The target was UPF0102 protein EZJ44_01970 from Actinomycetaceae: MSNESYFVETPLVDELLRCSRQDLGRWGEACARRYLENHDFVVYESNWRTRGGELDVIGYDPKREAIVAVEVKTRRRIGAGRPEEAITPAKLQRLRALLVQWVLNSGLHPNKLAIDSVGVHVQTHGYTLQHIKDIV

Starting nanobody, numbered sequentially: ELQLVESGGGLVQAGGSLTVSCAASGDTFGINVMGWSRQAPGKERELVAEISSDEYPYYADTVKGRFTISRDNAKNTLYLQMNSLKPEDTAMYYCAADTWDPFSGDPTHWGQGTQVTVSG

Computed backbone of the complex, before any changes:
């Protein structure tokens, strides 16, 4: 369950290949949320922002009994990666701290916390979605 | 680490056919999309074809109908069958693999390339 990949057809490919980077990211986050909800996650919140940073998706995975922050990245061409898309050790530490802050404010008492990554790669007739659990 | 090694390039007459292949070895977990790009002398590298892990292909317009990409996921090997070759197809052909590595800003791995030369 640590690394799963799915292909999903969509008629939107031409639009996705041409849209702004911001719109692509918004679409990719929506894809990730739908995927998570269809795979037994309970999504609590999206785009949670504080002065210290933001979390893309926060949800509950009943199989792990964990509250999970999910970092979402969306790409549309092979070889087009960008430095700001990396989850550096410093960013990972910030994501963990932000998730702890969210949990403390929530009143929930999870058995564990986790950080996951979801990648969305736009292709010719749809997209590939890859979910990597526990990115540590 | 992930290594990509191309083979099968060579000299072929216009109208001929050639297959190039790319073997992936090492850290092959997380390979999602594989593809071929090419670079002719004095030109920028251009995408030729890519193929998802569920084996769905994409082709640049310049090669549609003439080239076929495929992959063998069990062997981590990528293929490009090139038919009806033209002198304009002359280029160094590079294998690429896009891994899902959240810790990297550029998750694409490249091979060293294999030369395809089309005469006539």
């Amino acid at each position: 369950m640590s690394n799963e990949s799915y292909f999903v057809e969509t008629p939107l490919v031409d639009e996705l290949l041409r849209c702004s980077r911001q719109d692509l990211g918004r679409w990719g986050e929506a894809c990730a949320r739908r995927y998570l909800e269809n795979h037994d996650f309970v999504v609590y919140e999206s785009n949670w922002r504080t002065r210290g940073g933001e979390l893309d998706v926060i949800g509950y995975d009943p199989k792990r009994e964990a509250i999970v922050a999910v970092e979402v990245k969306t790409r549309r061409r092979i070889g087009a990666g960008r430095p700001e898309e990396a989850i550096t050790p410093a960013k990972l530490q910030r994501l963990r701290a932000l998730l702890v802050q969210w949990v403390l404010n929530s009143g929930l008492h999870p058995n564990k916390l986790a950080i996951d990554s979801v990648g969305v790669h736009v292709q010719t007739h749809g997209y590939t979605l890859q979910h990597i659990k526990d990115i540590v | 680490e992930l290594q990509l090694v191309e083979s099968g390039g060579g000299l072929v007459q216009a109208g001929g056919s050639l297959t190039v292949s790319c073997a992936a070895s090492g850290d092959t977990f997380g390979i999602n999309v594989m593809g071929w790009s090419r670079q002719a002398p004095g030109k920028e590298r251009e995408l030729v074809a890519e193929i998802s892990s569920d084996e769905y292909p994409y082709y640049a317009d310049t090669v549609k109908g003439r080239f076929t990409i495929s992959r063998d996921n069990a062997k981590n090997t990528l293929y490009l069958q090139m038919n009806s070759l033209k002198p304009e197809d002359t280029a160094m052909y590079y294998c690429a693999a896009d891994t899902w590595d959240p810790f990297s800003g550029d998750p694409t791995h490249w091979g060293q390339g294999t030369q395809v030369t089309v005469s006539g």

All structures and outcomes here were predicted by computer, and none was measured in an experiment.

## Mutant 1: W100F and D106F

In the binder's CDR3, Trp100 lay against target Gly119, Gln130 and Ile132, while Asp106 only grazed target Gly81. The two mutations were predicted to improve binding, and this mutant became the running best.

Phe100 kept the tryptophan's partners and added target Lys73, Ser117 and Val118. Phe106 settled against target Lys73 to Arg75, Glu84 and Gly119 to His121. A ring probably covered this surface better than a small acid, although neither mutation was tested alone.

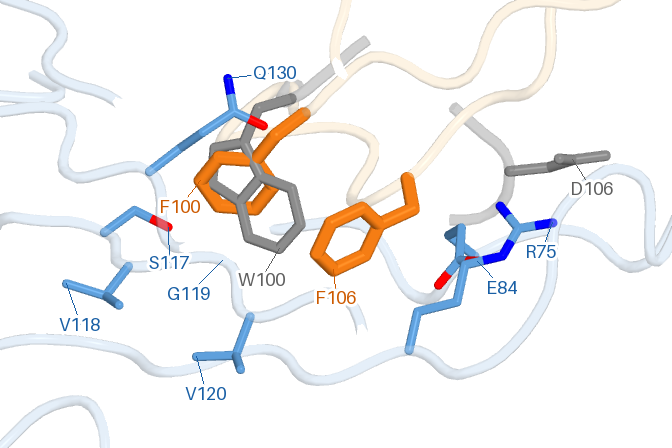
W100F and D106F, with old side chains gray, new ones orange and target residues, including Arg75, Gly119 and Gln130, blue. Each close-up shows one of several predicted models, with close polar atoms joined by dashes; some don't hold up in repeat predictions, and the text doesn't count them.

## Mutant 2: F106W

Binder Phe106, resting on the target patch around Arg75 and His121, was enlarged to tryptophan. Computed binding was essentially unchanged, so phenylalanine stayed. Tryptophan met the same residues and kept a backbone hydrogen bond to Arg75, suggesting that the extra bulk fitted but added little.

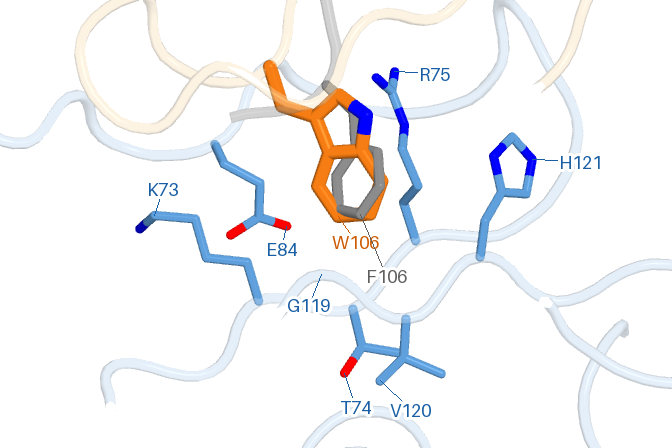
F106W beside target Arg75, Glu84 and His121.

## Mutant 3: N32D and V33Y

In CDR1, Asn32 hydrogen-bonded to target His121 and Thr128, and Val33 touched target Ile78, His121 and Gln123. The mutant ranked far worse and was dropped. It could not be placed reliably on the target. Tyrosine may have been too large for the valine's space, but no contacts were available to confirm this.

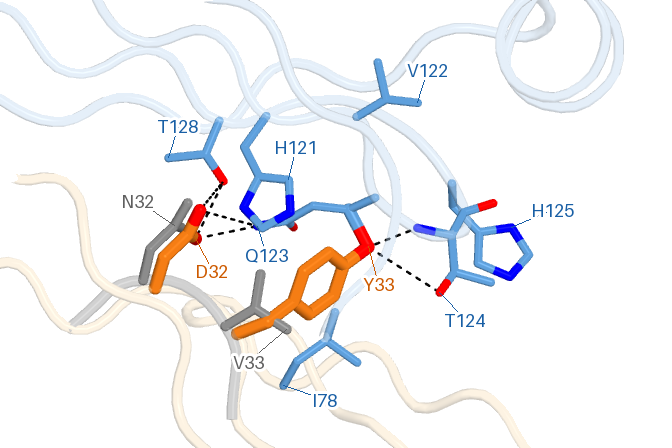
N32D and V33Y near target Ile78, His121, Gln123 and Thr128.

## Mutant 4: Y56R and P57L

In CDR2, Tyr56 leaned on target Phe7 and His125, while Pro57 brushed target Thr124. Computed binding fell sharply, and neither mutation was kept. No dependable binding mode emerged. Losing the aromatic contact, loosening the loop by removing proline, or both could have been responsible.

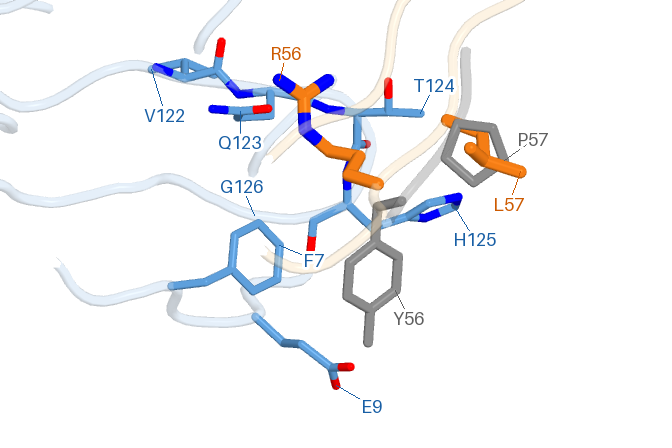
Y56R and P57L laid onto the earlier design's pose, near target Phe7, Thr124 and His125.

## Mutant 5: F103A

Phe103 in CDR3 packed against target Ile135 and shared a backbone hydrogen bond with target Ile87. Trimming it to alanine was predicted to impair binding, so the ring was retained.

Ala103 made only glancing contact with target Ala86 and Ile87, and the backbone bond passed to binder Pro102. Because that bond was replaced, lost hydrophobic packing was the likelier cost.

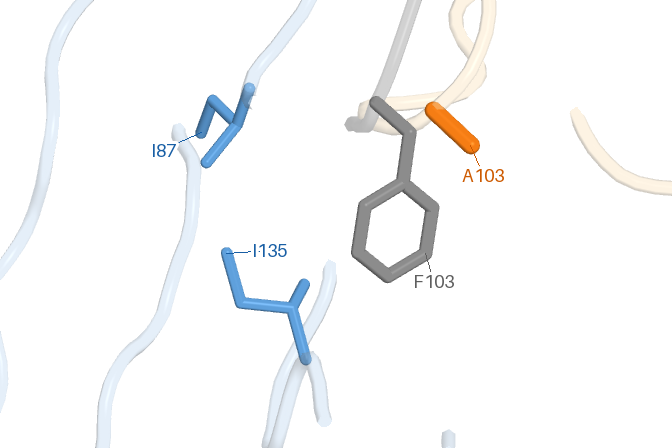
F103A with target Ile87 and Ile135.

## Mutant 6: Y56P

Binder Tyr56, lying against target Phe7 and His125, was this time changed alone. The mutant was predicted to bind far worse and was discarded. Its placement was uncertain. Proline both removes the aromatic ring and restricts the backbone, so the cause could have been lost packing or a distorted CDR2.

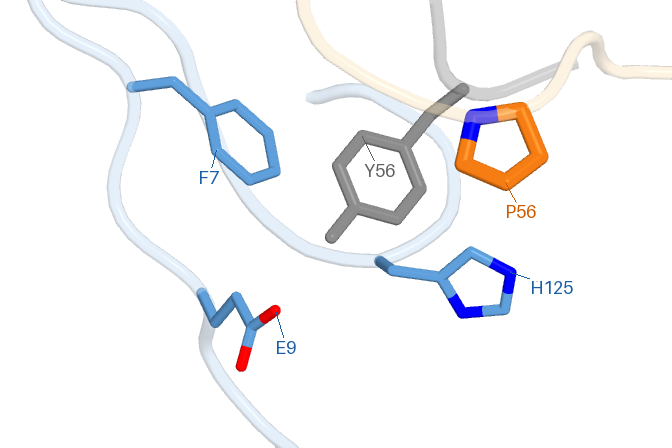
Y56P with target Phe7, Glu9 and His125.

## Mutant 7: N32D and S104K

Asn32 in CDR1 was hydrogen-bonded to target His121 and Thr128, while Ser104 in CDR3 skimmed target Glu84 and Ala86. Computed binding went up greatly, making this the running best.

Asp32 bonded to target His121 and Gln123, whereas Lys104 only lightly touched target Arg75, Glu85 and Ala86. The binder also shifted, bringing its Ser37, Arg45 and Glu50 to target Gly79, Ala80 and Arg77, respectively. The gain may have come from this new seating, and could not be assigned to either mutation. The tolerance of Asp32 here did make V33Y the likelier problem in mutant 3.

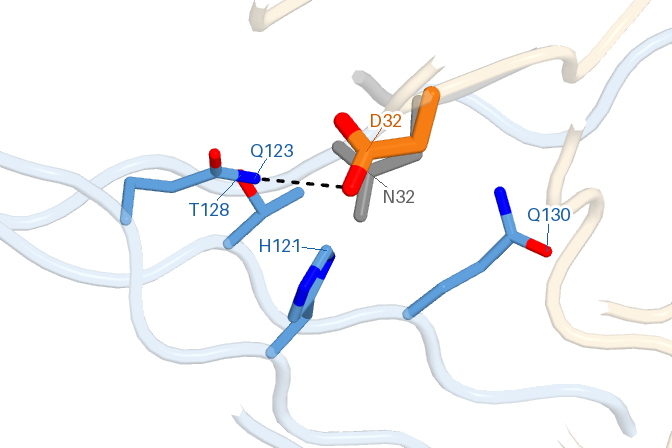
N32D among target His121, Gln123, Thr128 and Gln130.

## Mutant 8: F100N and F106D

In the shifted complex, binder Phe100 covered target Gly119 to His121, Thr128 and Gln130. Binder Phe106 lay along target Arg75 to Ile78 and His121, with a backbone bond to Arg82. Replacing both was expected to hurt severely, and the running best stood.

The prediction gave no trustworthy arrangement. Small polar side chains probably could not replace the broad nonpolar surface of the two rings.

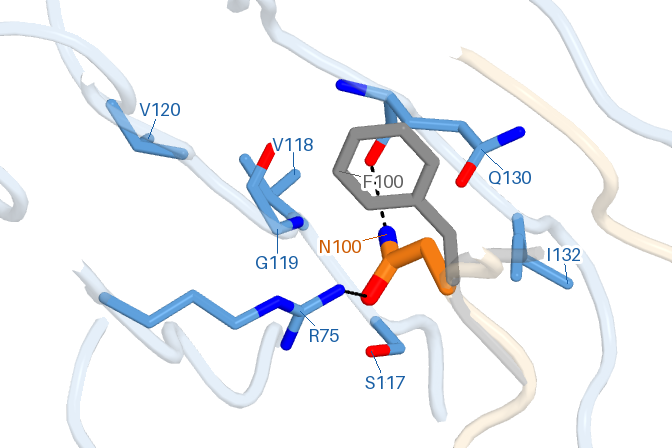
F100N near target Gly119, Val120 and Gln130.

## Mutant 9: D54V

Asp54 in CDR2 formed a hydrogen bond with target His125. With valine there, the mutant was predicted to bind better and became the running best.

Val54 packed against target Phe7, binder Tyr56 regained contact with that ring, and binder Asp32 added a hydrogen bond to target Thr128. A nonpolar neighbor apparently suited Phe7 well enough to outweigh the lost polar contact.

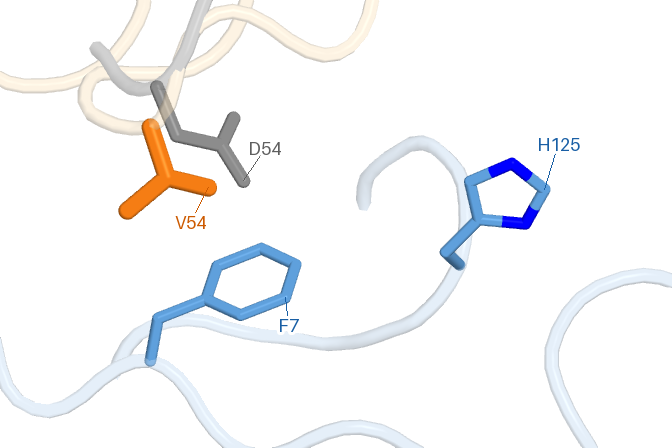
D54V with target Phe7 and His125.

## Mutant 10: G35Q and Y56R

Gly35 in CDR1 just reached target Ile78. Binder Tyr56 now touched target Phe7, Thr124 and His125 and hydrogen-bonded to Glu9. The pair ranked far worse and was not carried forward.

Gln35 found no stable partner, and Arg56 kept only His125, forming no salt bridge with Glu9 despite their opposite charges. Losing the tyrosine's contacts was a plausible cause, though added bulk at position 35 may have contributed.

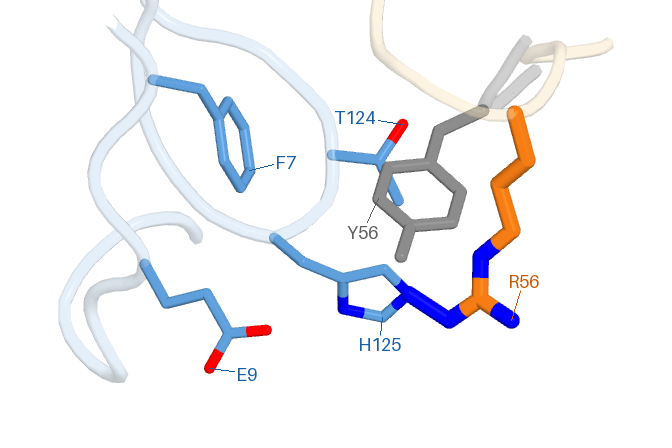
Y56R beside target Phe7, Glu9, Thr124 and His125.

## Mutant 11: D32L and F106M

Binder Asp32 hydrogen-bonded to target His121, Gln123 and Thr128, while binder Phe106 lined target Arg75 to Ile78. Computed binding dropped steeply, and both mutations were set aside.

Leu32 merely rested on His121. Met106 touched target Arg75, Ile78 and Glu84 but lacked the backbone bond to Arg82. Hydrophobicity alone seemed insufficient, since leucine's side chain cannot hydrogen-bond and methionine has no flat ring.

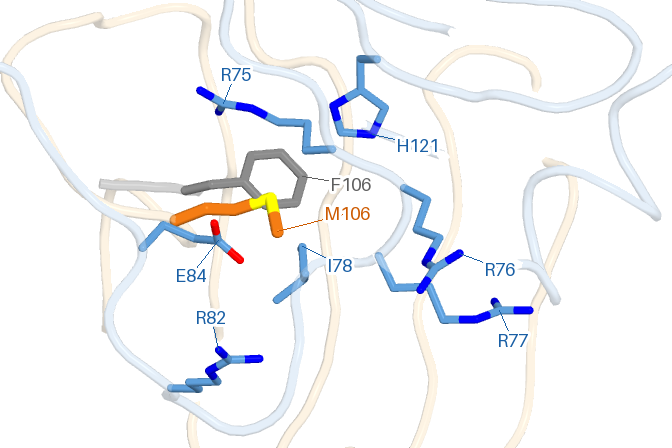
F106M with target Arg75 to Ile78, Arg82 and Glu84.

## Mutant 12: D32N and F106E

Binder Asp32, the partner of target His121, Gln123 and Thr128, reverted to asparagine, and Phe106, along target Arg75 to Ile78, became glutamate. The mutant was predicted to bind far worse and was rejected.

The binder moved, leaving Asn32 with faint contacts and Glu106 just reaching target Pro83. Asparagine had been tolerated in earlier designs, which cast suspicion on the lost ring, but the reversion may also have undone the gain of mutant 7.

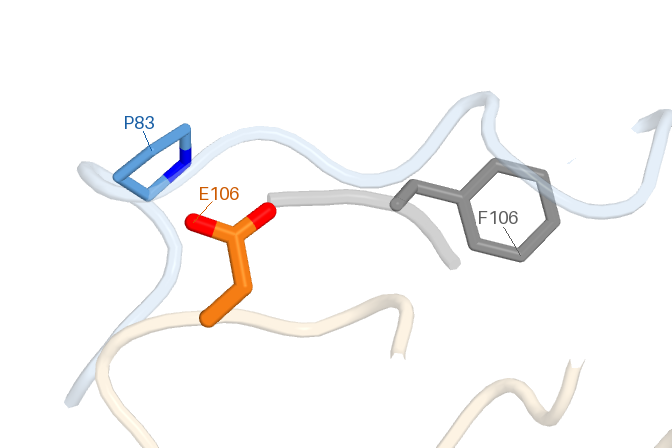
F106E near target Pro83, with the old binder laid onto the new pose.

## Mutant 13: Y56P and F100L

Binder Tyr56 engaged target Phe7, Glu9, Thr124 and His125, and binder Phe100 sat on target Gly119, His121, Thr128 and Gln130. These mutations were predicted to impair binding greatly and were not kept.

No reliable complex was obtained. Y56P alone had been very damaging in an earlier design, so this result said little about leucine at position 100.

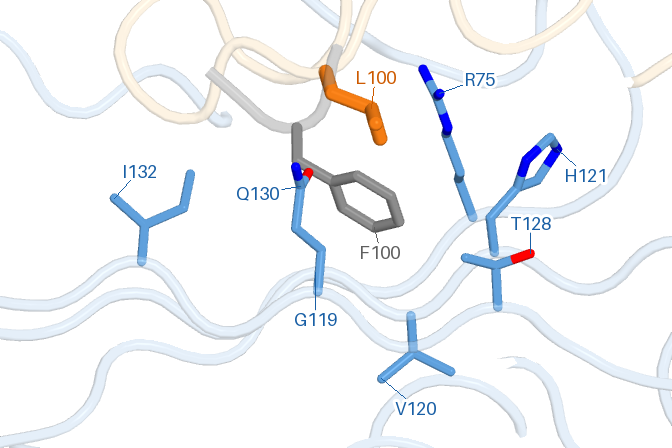
F100L near target Gly119, His121, Thr128 and Gln130.

## Mutant 14: S52T and Y56F

In CDR2, Ser52 grazed target Phe7 and Gln123, while Tyr56 combined ring packing with its bond to target Glu9. Computed binding went down, leaving the running best in place.

Thr52 packed against Gln123, but Phe56 held no consistent target contact. The tyrosine hydroxyl may have anchored the ring through Glu9, although an effect of S52T could not be excluded.

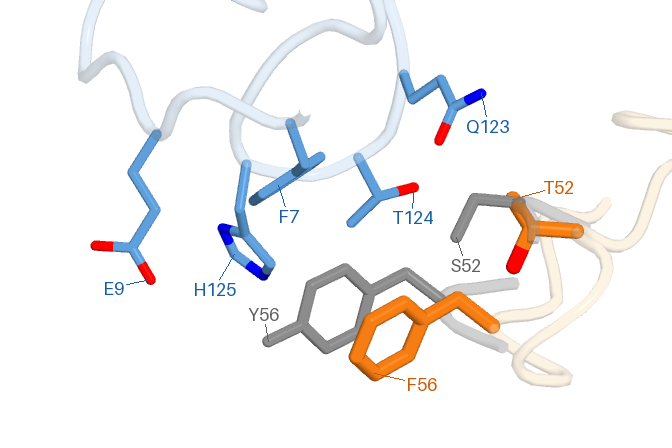
S52T and Y56F with target Phe7, Glu9, Gln123 and His125.

## Mutant 15: V33N and Y56L

Binder Val33 touched target Ile78 and Gln123, and binder Tyr56 spanned target Phe7, Glu9, Thr124 and His125. The mutant ranked far worse and was dropped.

Asn33 kept Ile78 and hydrogen-bonded to Gln123. Leu56 kept Phe7 and His125 but lost Glu9 and Thr124, and binder Pro57 lost its backbone bond to Thr124. A looser CDR2, or the cost of putting an amide against isoleucine, could explain the decline.

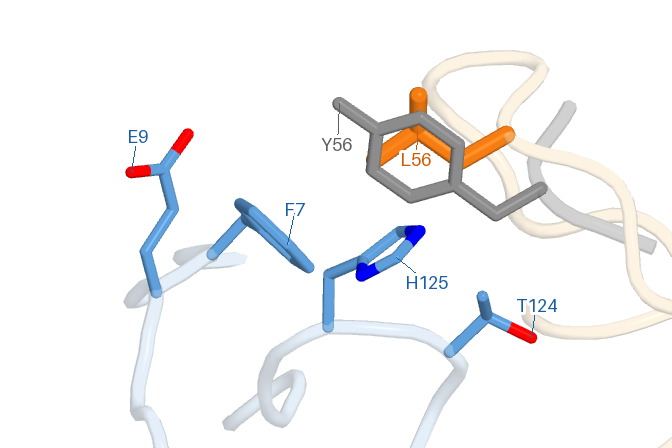
Y56L beside target Phe7, Glu9, Thr124 and His125.

## Mutant 16: S52V and P102S

Ser52 in CDR2 lightly touched target Phe7 and Gln123. Pro102 in CDR3 lay against target Ile135 and made a backbone bond with target Ile87. The pair was expected to hurt badly, and neither mutation was adopted.

The binding geometry was too uncertain to show why. Serine may have made CDR3 more flexible, or branched valine may have crowded CDR2.

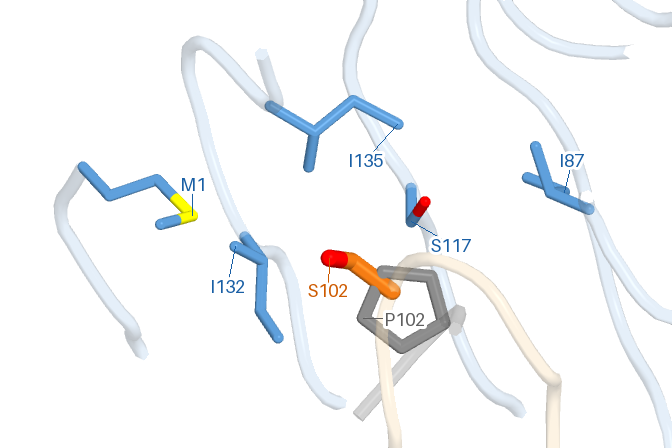
P102S near target Ile87, Ile132 and Ile135.

## The resulting design

The overall best was mutant 9, which carried N32D, D54V, W100F, S104K and D106F. It had a confidently modelled interface and was predicted to bind far better than the starting nanobody.

Final sequence: ELQLVESGGGLVQAGGSLTVSCAASGDTFGIDVMGWSRQAPGKERELVAEISSVEYPYYADTVKGRFTISRDNAKNTLYLQMNSLKPEDTAMYYCAADTFDPFKGFPTHWGQGTQVTVSG

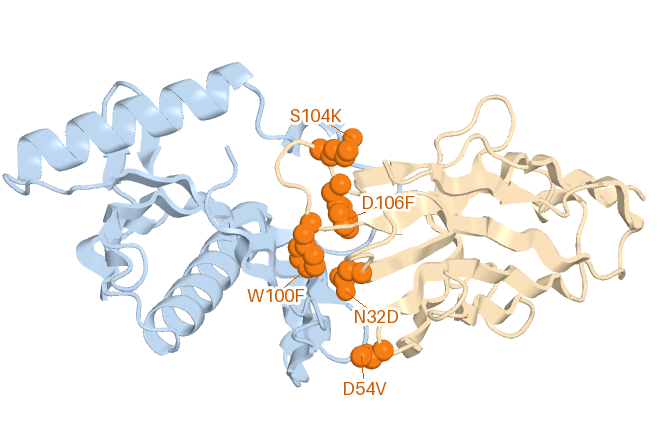
The final complex, with the target pale blue, the binder pale orange and side chains that differ from the start as orange spheres.

## What the predictions favored

The predictions favored an aromatic CDR3, with Phe100 on the target strands around Gly119 and Gln130, Phe103 against target Ile87, Leu92 and Ile135, and Phe106 along target Arg75 to Ile78. Tryptophan matched Phe106, but was tried only before the binder shifted. Binder Pro102 supplied a backbone bond to target Ile87.

Polar binder residues fitted where they had specific target partners: Asp32 with His121, Gln123 and Thr128, and the unvaried Glu50 and Asp98 in salt bridges with Arg77 and Arg75, respectively. Asp32 was favored together with Lys104, whose own contribution remained unknown. In CDR2, the preference was for nonpolar Val54 beside target Phe7 and for Tyr56, whose ring and hydroxyl both found partners.

The clearest changes to avoid were proline at binder position 56 and alanine at 103, each tested alone. Every mutant lacking Tyr56 ranked worse. Paired mutations also argued, less directly, against nonaromatic residues at 100 and 106, leucine at 32, and replacing Val33, Gly35, Ser52 or Pro102.